# A Minibinder for Ribosomal Protein eS6, Mutation by Mutation

The target is the small ribosomal subunit protein eS6 from Halorhabdus.

Target sequence: MADFTVAVADPDTGDTYQVDVDGQNANRFMGREIGDDVAGSAVGLDGFTLSLTGGSDDAGRPLREDVRGPDLKSVLLEGGTGFNPDREGERKRVTVRGREVSDAVRQLNVRIVEHGEGDVAELLSDDE

Starting minibinder sequence: DEDEDELEFSEDEEDLLIFFDIFFSSFTPDEAEAFLRNNRDFLYRVARFYAPGESDAATRAALERVIRAYRRYLRRLRRRRQ

This is the structural model for those sequences.
Amino acid sequence: MADFTVAVADPDTGDTYQVDVDGQNANRFMGREIGDDVAGSAVGLDGFTLSLTGGSDDAGRPLREDVRGPDLKSVLLEGGTGFNPDREGERKRVTVRGREVSDAVRQLNVRIVEHGEGDVAELLSDDE
Amino acid sequence: DEDEDELEFSEDEEDLLIFFDIFFSSFTPDEAEAFLRNNRDFLYRVARFYAPGESDAATRAALERVIRAYRRYLRRLRRRRQ
Repeated sequence: MADFTVAVADPDTGDTYQVDVDGQNANRFMGREIGDDVAGSAVGLDGFTLSLTGGSDDAGRPLREDVRGPDLKSVLLEGGTGFNPDREGERKRVTVRGREVSDAVRQLNVRIVEHGEGDVAELLSDDE
Repeated sequence: DEDEDELEFSEDEEDLLIFFDIFFSSFTPDEAEAFLRNNRDFLYRVARFYAPGESDAATRAALERVIRAYRRYLRRLRRRRQ
């Protein structure tokens, strides 16, 4: 059975919540790719719709949307990634994981793309 | 604008910055800031992956330098979108 920590981003508030999923809820993510929708019930947000935006395996290899499948790939990253301008034009070889969710993934990132009923903070904190 | 901490990062810190760039690529600046505040354990585990021979203190320091740099970048993104 897959186990994931899912970061749920709410664009209406700018907040991000961490939800641990396993069992049947985790299986809802298996085989999905970055860009796919997932029903919010997978994280306890019945009636919401989520979009899979990224993730990471447990060894710090991020999922990358332009890499097919679930496997590791060595890619060259070009400069202009937007955050270190002295690095423009510079390329680095990095290992990333493909865009498809597998049991090698540990962290998933999703964004709410359609809100359902209720307050996200309350819905995600009912064990309190 | 004050000069940031050194513009030079170690190889480990550069790899972590690249991880941040890819990992947060679909986040808004507000979402990324919230993640950075709320998920330090996950980020620390990633930082340890990139620095397996370093002490816990050195790994923590590197993560904090990278987070500070990334927060400055997020602030620049907000201003440019204004």

Every structure and every outcome described here comes from computational prediction, judged at the binding interface, and none has been measured.

## 1. N39F

The first candidate carries N39F, in the loop after the binder's helix 2, and the mutation is expected to enhance affinity. N39 hydrogen-bonds to the target's Q18 and rests against it. F39 gives up that polar contact but packs across A7, T16, Y17 and Q18. A nearby contact between the binder's A34 and the target's D15 disappears. The likely reason for the gain is size and character: a large aromatic ring covers more of this strand surface than a small amide can. F39 is carried forward into the parent sequence.

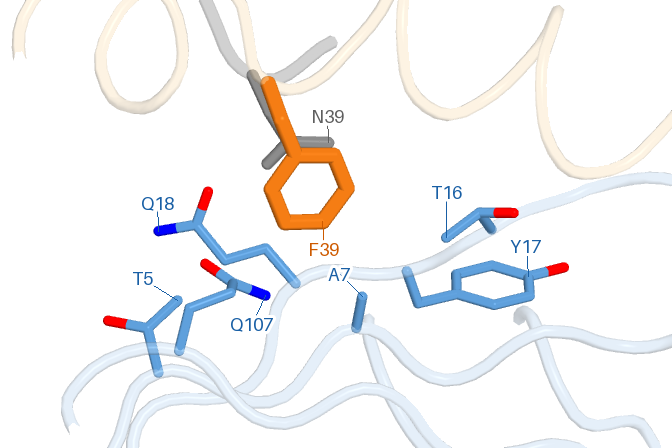
N39F beside target residues A7, T16, Y17 and Q18, with the old side chain in gray, the new one in orange and the target in blue. Dashes in these pictures mark polar contacts in a single prediction; only those that persist from model to model count as bonds in the text.

## 2. F35N and N38L

This candidate changes two residues of helix 2, F35N and N38L, and the pair is predicted to be deleterious. In the parent sequence, F35 packs on A7 and Q107 of the target, while the side chain of N38 hydrogen-bonds to the backbone of T16. N35 only grazes its neighbors, and L38 packs on T16 without the hydrogen bond. F39 also loses its contact with T16. Together, the mutations probably cost both nonpolar packing and a polar contact, though their separate effects are unknown. The parent sequence stays as it was.

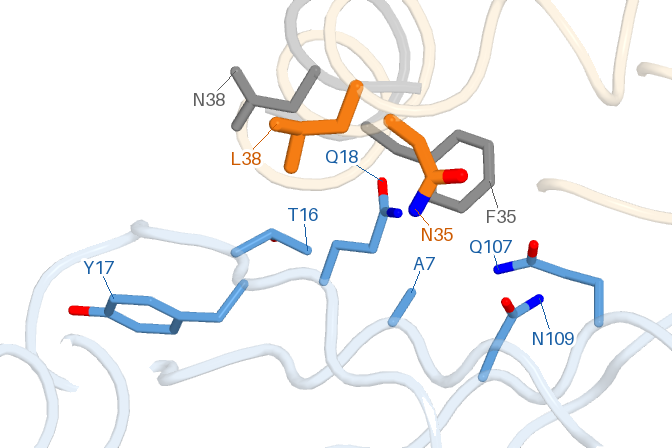
F35N and N38L near target residues A7, T16 and Q107.

## 3. F23K and F39M

Here F23K, in helix 1, is combined with F39M, in the loop after helix 2. The candidate is predicted to be strongly deleterious. F23 packs against G55, S56, P62, Q107 and N109 of the target; K23 instead hydrogen-bonds to S56, Q107 and N109. M39 keeps contact with A7 and Q18 but loses T16 and Y17. A34 regains its contact with D15, a small return. A plausible reading is that hydrogen bonds from a flexible, charged chain do not replace the packing of an aromatic ring, but the pair cannot be divided into individual costs. Neither mutation is kept.

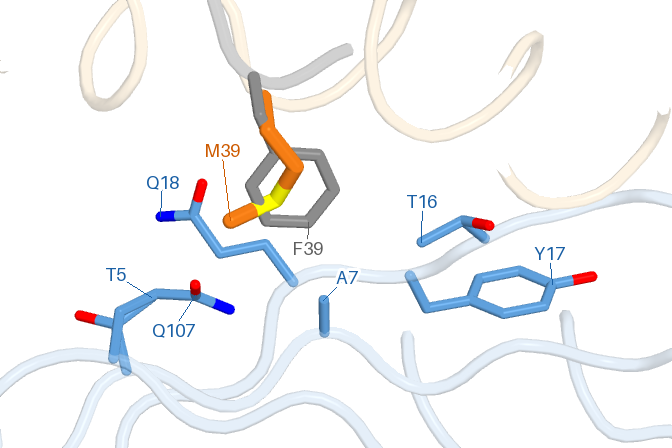
F39M near target residues A7, T16, Y17 and Q18.

## 4. F35Y and F42H

Two aromatic residues change to more polar ones, F35Y in helix 2 and F42H in helix 3, and the candidate is expected to reduce affinity. Y35 still packs on the target's A7 and now hydrogen-bonds to Q107. H42 also hydrogen-bonds to Q107 and packs on it, but no longer reaches S56. The two new hydrogen bonds therefore come with a worse prediction, perhaps because added polarity suits this largely packed area poorly. Which mutation matters more is unresolved, and the parent sequence keeps both phenylalanines.

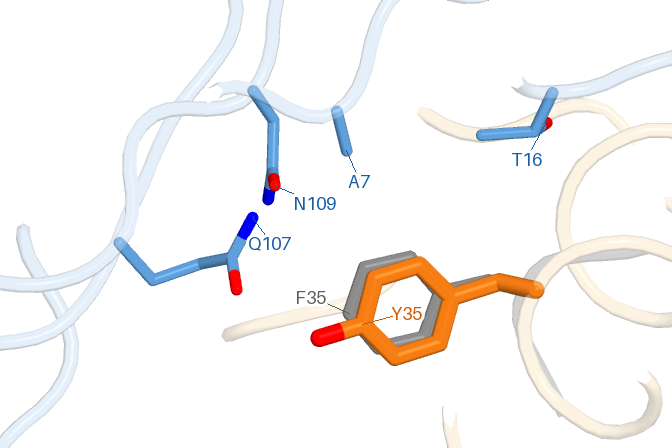
F35Y near target residues A7 and Q107.

## 5. D21S and Y70R

D21S in helix 1 and Y70R in helix 4 both alter the part of the binder that faces the target's 81–83 loop. Together they are predicted to be neutral. The side chain of D21 hydrogen-bonds to the backbone of F83 and packs on that residue, whereas S21 touches G82 instead. Y70 packs on F83; R70 has only marginal contact with G82. L17 loses F83 as well, and E14 is no longer close to the like-charged E90. The contacts alone do not show why these losses cost so little. The candidate does not replace the parent sequence.

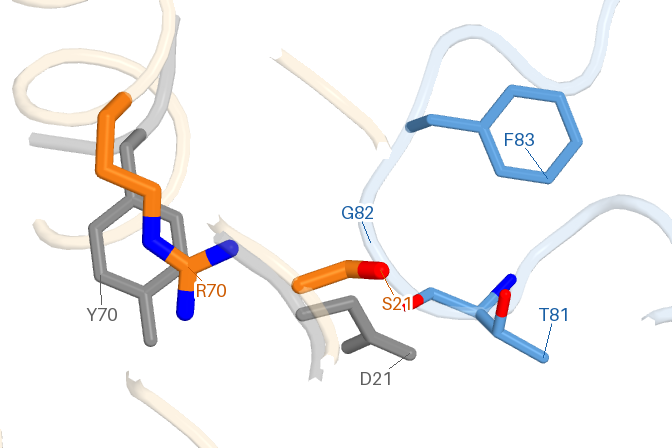
D21S and Y70R near target residues T81, G82 and F83.

## 6. D21S and F42M

D21S appears again, now with F42M in helix 3, and the effect is once more predicted to be neutral. S21 packs on the target's T81 rather than engaging F83. M42 keeps its packing on Q107 but gives up S56, while the binder's F49 gains a contact with R61. One reason for the small effect may be that methionine, like phenylalanine, offers a sizable nonpolar side chain to Q107. The parent sequence retains D21 and F42.

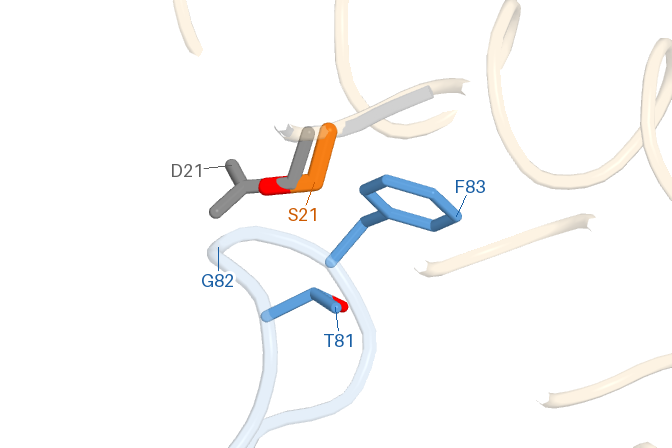
D21S near target residues T81, G82 and F83.

## 7. F27M and V46Q

This candidate joins F27M, in the loop between helices 1 and 2, to V46Q in helix 3, and it is predicted to be beneficial. M27 packs on the target's N109, just as F27 does. V46 packs on G60, while Q46 merely brushes S56 and G60. Around them, F49 gains packing on G60, but F35 loses Q107 and F42 loses S56. S26 trades its side-chain hydrogen bond to the backbone of T53 for packing on the same residue. This mixed tally does not explain the gain, and neither mutation can claim it alone. Both enter the parent sequence alongside F39.

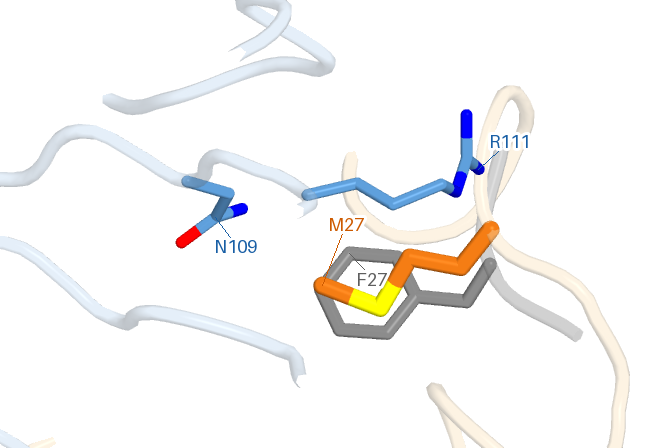
F27M near target residues N109 and R111.

## 8. F35Q and Y73N

With F35Q in helix 2 and Y73N in helix 4, the candidate is expected to reduce affinity greatly. F35 packs on the target's A7; Q35 leaves A7 and hydrogen-bonds to Q107 and N109. Y73 covers G82 and F83, and N73 keeps only F83. New contacts appear elsewhere, including hydrogen bonds from E14 to N84 and from S26 to the backbone of T53, but F49 loses G60. Two aromatic rings are gone, and the polar contacts that arise probably do not make up for their packing. The share owed to each mutation is unknown, and both are dropped.

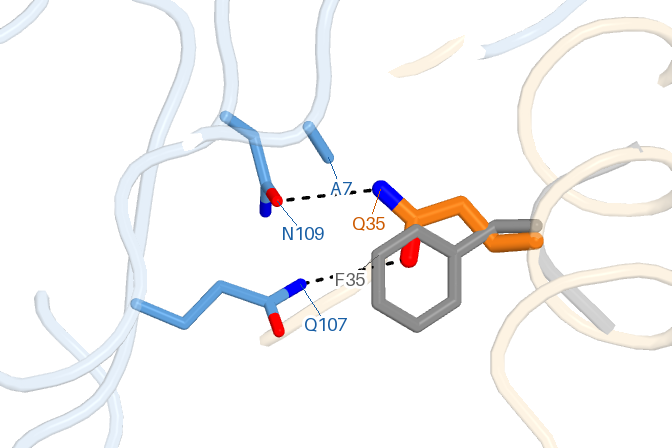
F35Q near target residues A7, Q107 and N109.

## 9. A61R

A61R, in helix 4, is tested alone and is predicted to be neutral. Neither A61 nor R61 holds a stable contact with the target, and no other contact changes. The simplest inference is that a side chain away from the interface has little to alter there, even when it becomes long and positively charged. The parent sequence keeps A61.

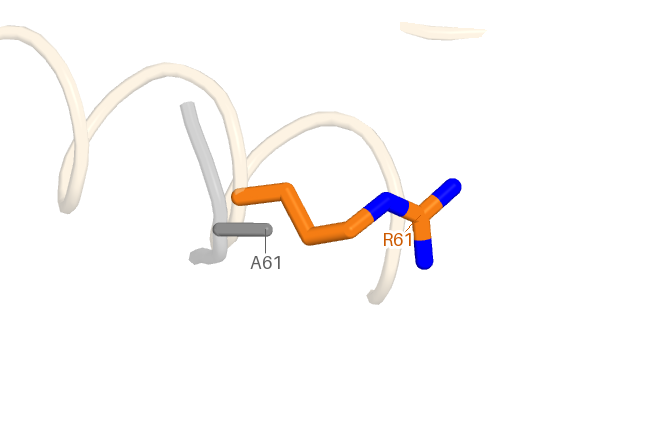
A61R, with no target residue close enough to be drawn.

## 10. S10Q

S10Q lies in a loop near the start of the binder, and it too is predicted to make no real difference. Neither side chain settles against the target. Several distant contacts do disappear: the N38 hydrogen bond to the backbone of T16, F39 packing on Y17, and Y50 packing on G60. Since the mutated residue touches none of these, the contacts give no clear account of their loss. S10 remains in the parent sequence.

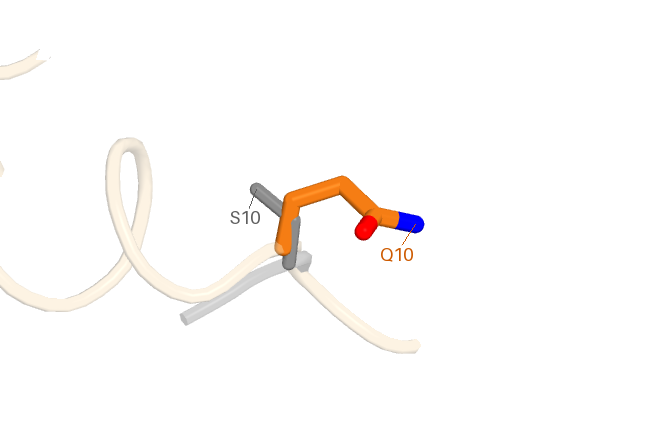
S10Q, with no target residue close enough to be drawn.

## 11. F35H

F35H, in helix 2, is made on its own, and the prediction is deleterious. F35 packs on the target's A7, whereas H35 gives up that contact and hydrogen-bonds to Q107. S26 also regains a hydrogen bond to the backbone of T53. Despite two added hydrogen bonds, the candidate falls behind, probably because a more polar ring is a poor substitute for phenylalanine beside a small nonpolar alanine. Here the cost belongs to position 35 alone, and F35 stays.

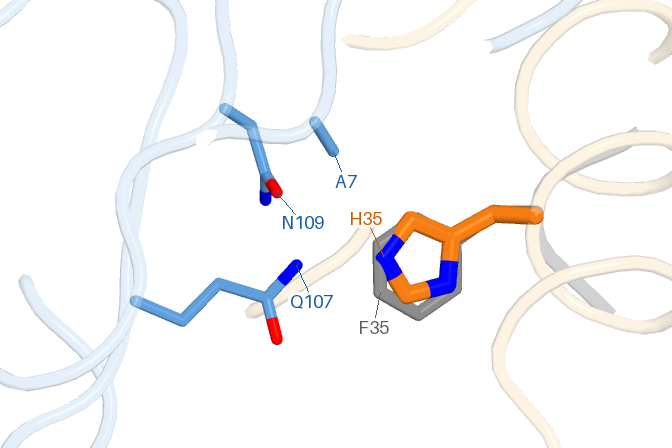
F35H near target residues A7, Q107 and N109.

## 12. E14D and L17E

Two helix 1 mutations, E14D and L17E, are predicted to be neutral together. E14 sits near the target's E90, a like charge; D14 makes only slight contact with R87 and K92. L17 packs on F83, and E17 keeps that packing while adding a hydrogen bond to N84. S26 gains a hydrogen bond to the backbone of T53, and Y50 loses packing on G60. The retained F83 contact may help explain why a charged residue is tolerated at position 17. The parent sequence is unchanged.

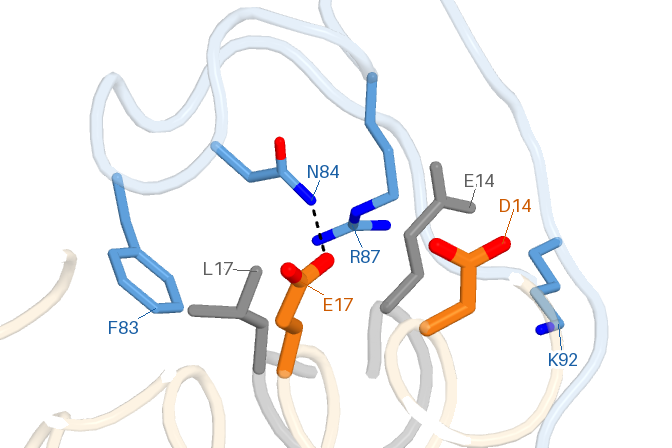
E14D and L17E near target residues F83, N84, R87 and K92.

## 13. S26G and Y73H

S26G, in the loop between helices 1 and 2, comes with Y73H in helix 4, and the candidate is expected to enhance affinity. S26 packs on the target's T53, a contact G26 lacks, but the backbone hydrogen bond from this position to R111 survives. H73 still packs on G82 and F83, as Y73 does, and its side chain now hydrogen-bonds to the backbone of G82. Keeping an aromatic ring while adding a polar contact may contribute, although the pair is not separated. Both mutations join the parent sequence, which now carries G26, M27, F39, Q46 and H73.

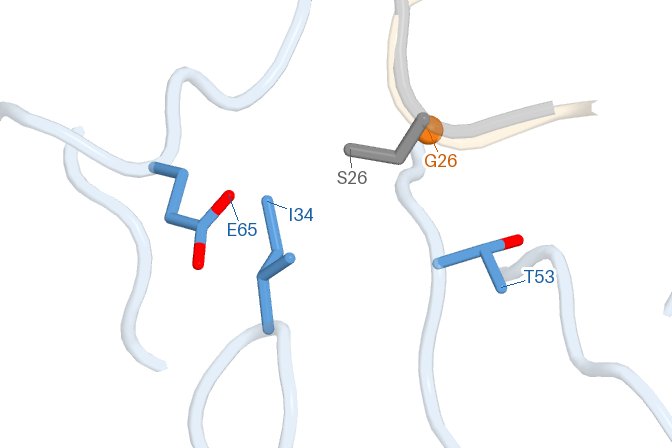
S26G, drawn with target residues I34, T53 and E65.

## 14. F23A

F23A trims a helix 1 side chain, and on its own it is predicted to be strongly deleterious. F23 packs on G55, S56, Q107 and N109 of the target, while A23 barely meets P62 and N109. D21 gains contacts with G82, including a hydrogen bond to its backbone, and F35 gains packing on Q107. F39 loses T16, and F49 loses G60. Alanine is probably just too small to fill the space the ring occupies. F23 is retained.

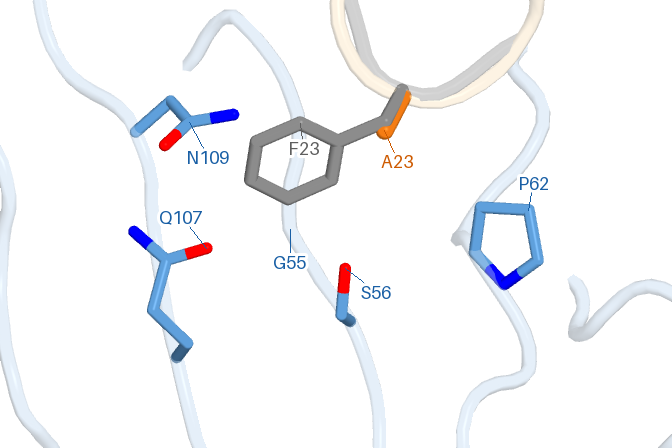
F23A near target residues G55, S56, P62, Q107 and N109.

## 15. F23M and E31D

F23M in helix 1 is paired with E31D in helix 2, and a large loss of affinity is predicted. M23 still packs on the target's G55, S56 and Q107, but not N109. E31 forms a salt bridge with R111 and packs on A9; D31 has only slight contact with either residue. Aspartate carries the same charge on a shorter side chain, which may be why the salt bridge is lost. How the penalty divides between the two positions remains open, and the parent sequence keeps both original residues.

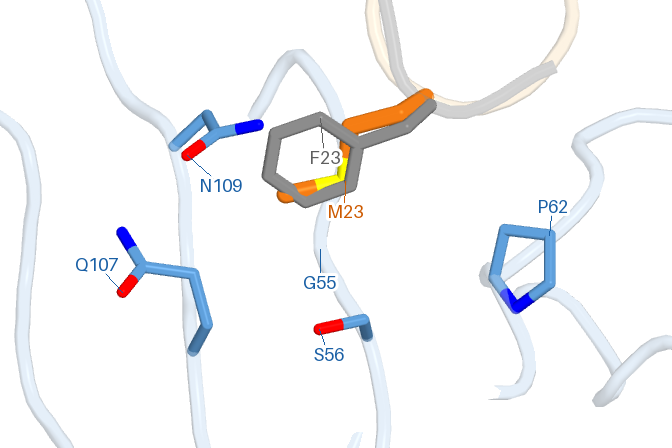
F23M near target residues G55, S56, Q107 and N109.

## 16. F23N

F23N is another single mutation in helix 1, and it is expected to reduce affinity greatly. The broad packing of F23 on G55, S56, Q107 and N109 gives way to one hydrogen bond between N23 and the target's N109. L17 gains G82 and I18 gains F83, while F19 and Y50 both lose packing on G60. A small polar side chain likely cannot replace the nonpolar surface of the ring. The mutation is not kept.

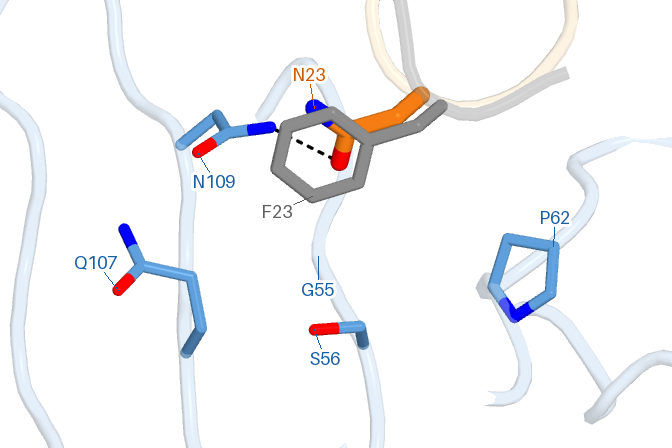
F23N near target residues G55, S56, Q107 and N109.

## 17. F49N and A69Y

F49N in helix 3 and A69Y in helix 4 form a candidate predicted to be neutral. F49 packs on the target's A59 and G60, but N49 only skims D58, A59 and G60. Y69 reaches no further than a glancing contact with T81, much as A69 does with F83. Nearby, L17 moves its packing from F83 to G82, I18 gains F83, and H73 gains T81. These new contacts may offset the lost ring, but the contacts alone cannot settle it. F49 and A69 stay in the parent sequence.

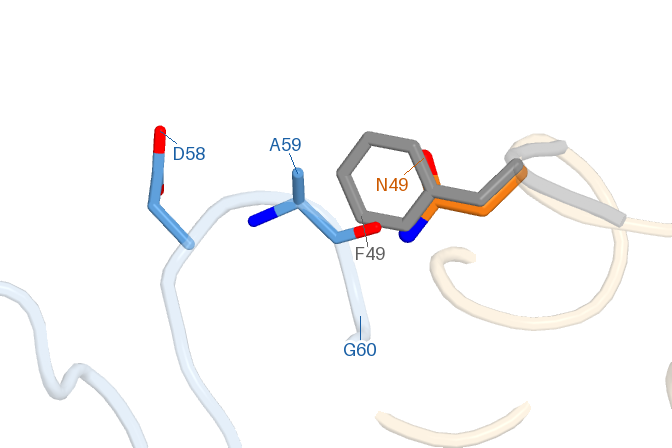
F49N near target residues D58, A59 and G60.

## 18. F35M and F42E

F35M in helix 2 and F42E in helix 3 are together predicted to be strongly deleterious. M35 continues to pack on the target's A7. F42 packs on Q107, whereas E42 makes only faint contact with T5, Q18 and Q107. Q46 gains a hydrogen bond to S56, and F49 exchanges G60 for D58. Swapping a nonpolar ring for a negative charge is a plausible source of trouble, but F35M changes at the same time and may share the cost. Neither mutation is adopted.

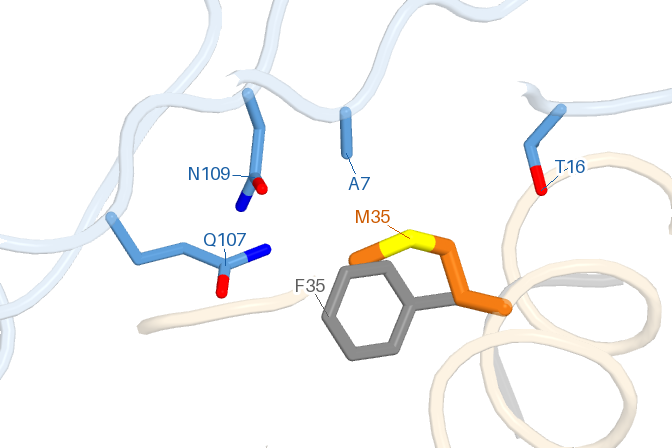
F35M near target residues A7, T16, Q107 and N109.

## 19. M27F and F39N

M27F and F39N restore the starting residues at two loop positions, and the candidate is predicted to be deleterious. F27 packs on A9, T16 and N109 of the target, more than M27 does. N39 hydrogen-bonds to Q18 and packs on it, but loses A7 and T16. E31 gains contacts with G14, F23 gains a backbone hydrogen bond to N109, and Y50 loses G60. The smaller, polar residue at 39 may outweigh the wider reach of F27, though the two are not tested apart. The parent sequence keeps M27 and F39.

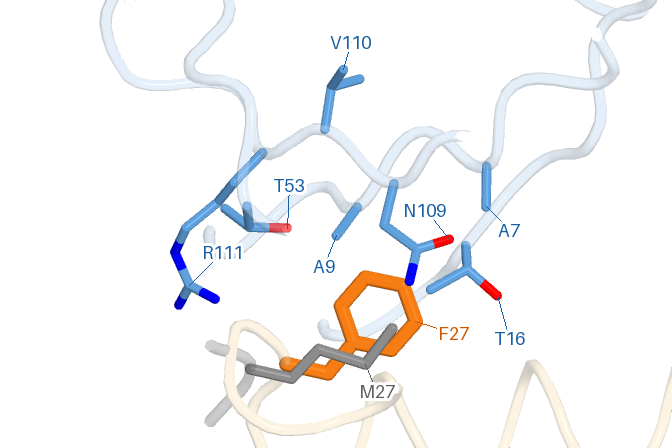
M27F near target residues A9, T16, N109 and R111.

## The final design

The best design overall is the parent sequence formed by N39F, F27M, V46Q, S26G and Y73H, and its predicted affinity is far better than that of the starting design.

Final sequence: DEDEDELEFSEDEEDLLIFFDIFFSGMTPDEAEAFLRNFRDFLYRQARFYAPGESDAATRAALERVIRAYRRHLRRLRRRRQ

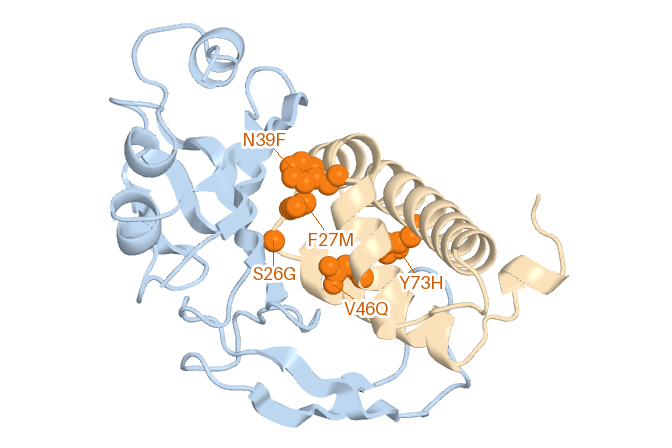
The whole final complex, with the target in pale blue, the binder in pale orange and the side chains that differ from the start as orange spheres.

## What this target wants from a binder

The predictions favor a nonpolar, aromatic-rich center. Position 23 is the clearest case: phenylalanine packs among G55, S56, Q107 and N109, and alanine and asparagine are each strongly deleterious alone. Lysine and methionine also fare badly there, but only alongside other mutations. Position 35 favors phenylalanine against A7. Histidine is deleterious alone, and every other replacement tried appears in a losing pair.

At position 39, a large aromatic side chain is favored over asparagine for covering A7, T16 and Q18. Position 42 seems to want a nonpolar side chain near Q107: methionine is tolerated in a neutral pair, while histidine and glutamate appear in losing ones. Methionine at 27, glutamine at 46, glycine at 26 and histidine at 73 all arrive in winning pairs, so their individual value is uncertain.

Charge has its place at the rim. In the final model, D15 forms a salt bridge with K92, and E31 forms one with R111. Shortening E31 to aspartate loses that bridge, but the accompanying change at F23 hides its cost. Positions 17, 21, 49 and 70 look more forgiving, having changed only in neutral pairs, and positions 10 and 61 make no stable contact with the target.

What to avoid, on these predictions, is trading the central rings for small or polar side chains because they promise a new hydrogen bond. Several such candidates gain hydrogen bonds and still lose predicted affinity. Counting contacts is not enough; what matters more is whether the side chain's size and polarity suit the surface it meets.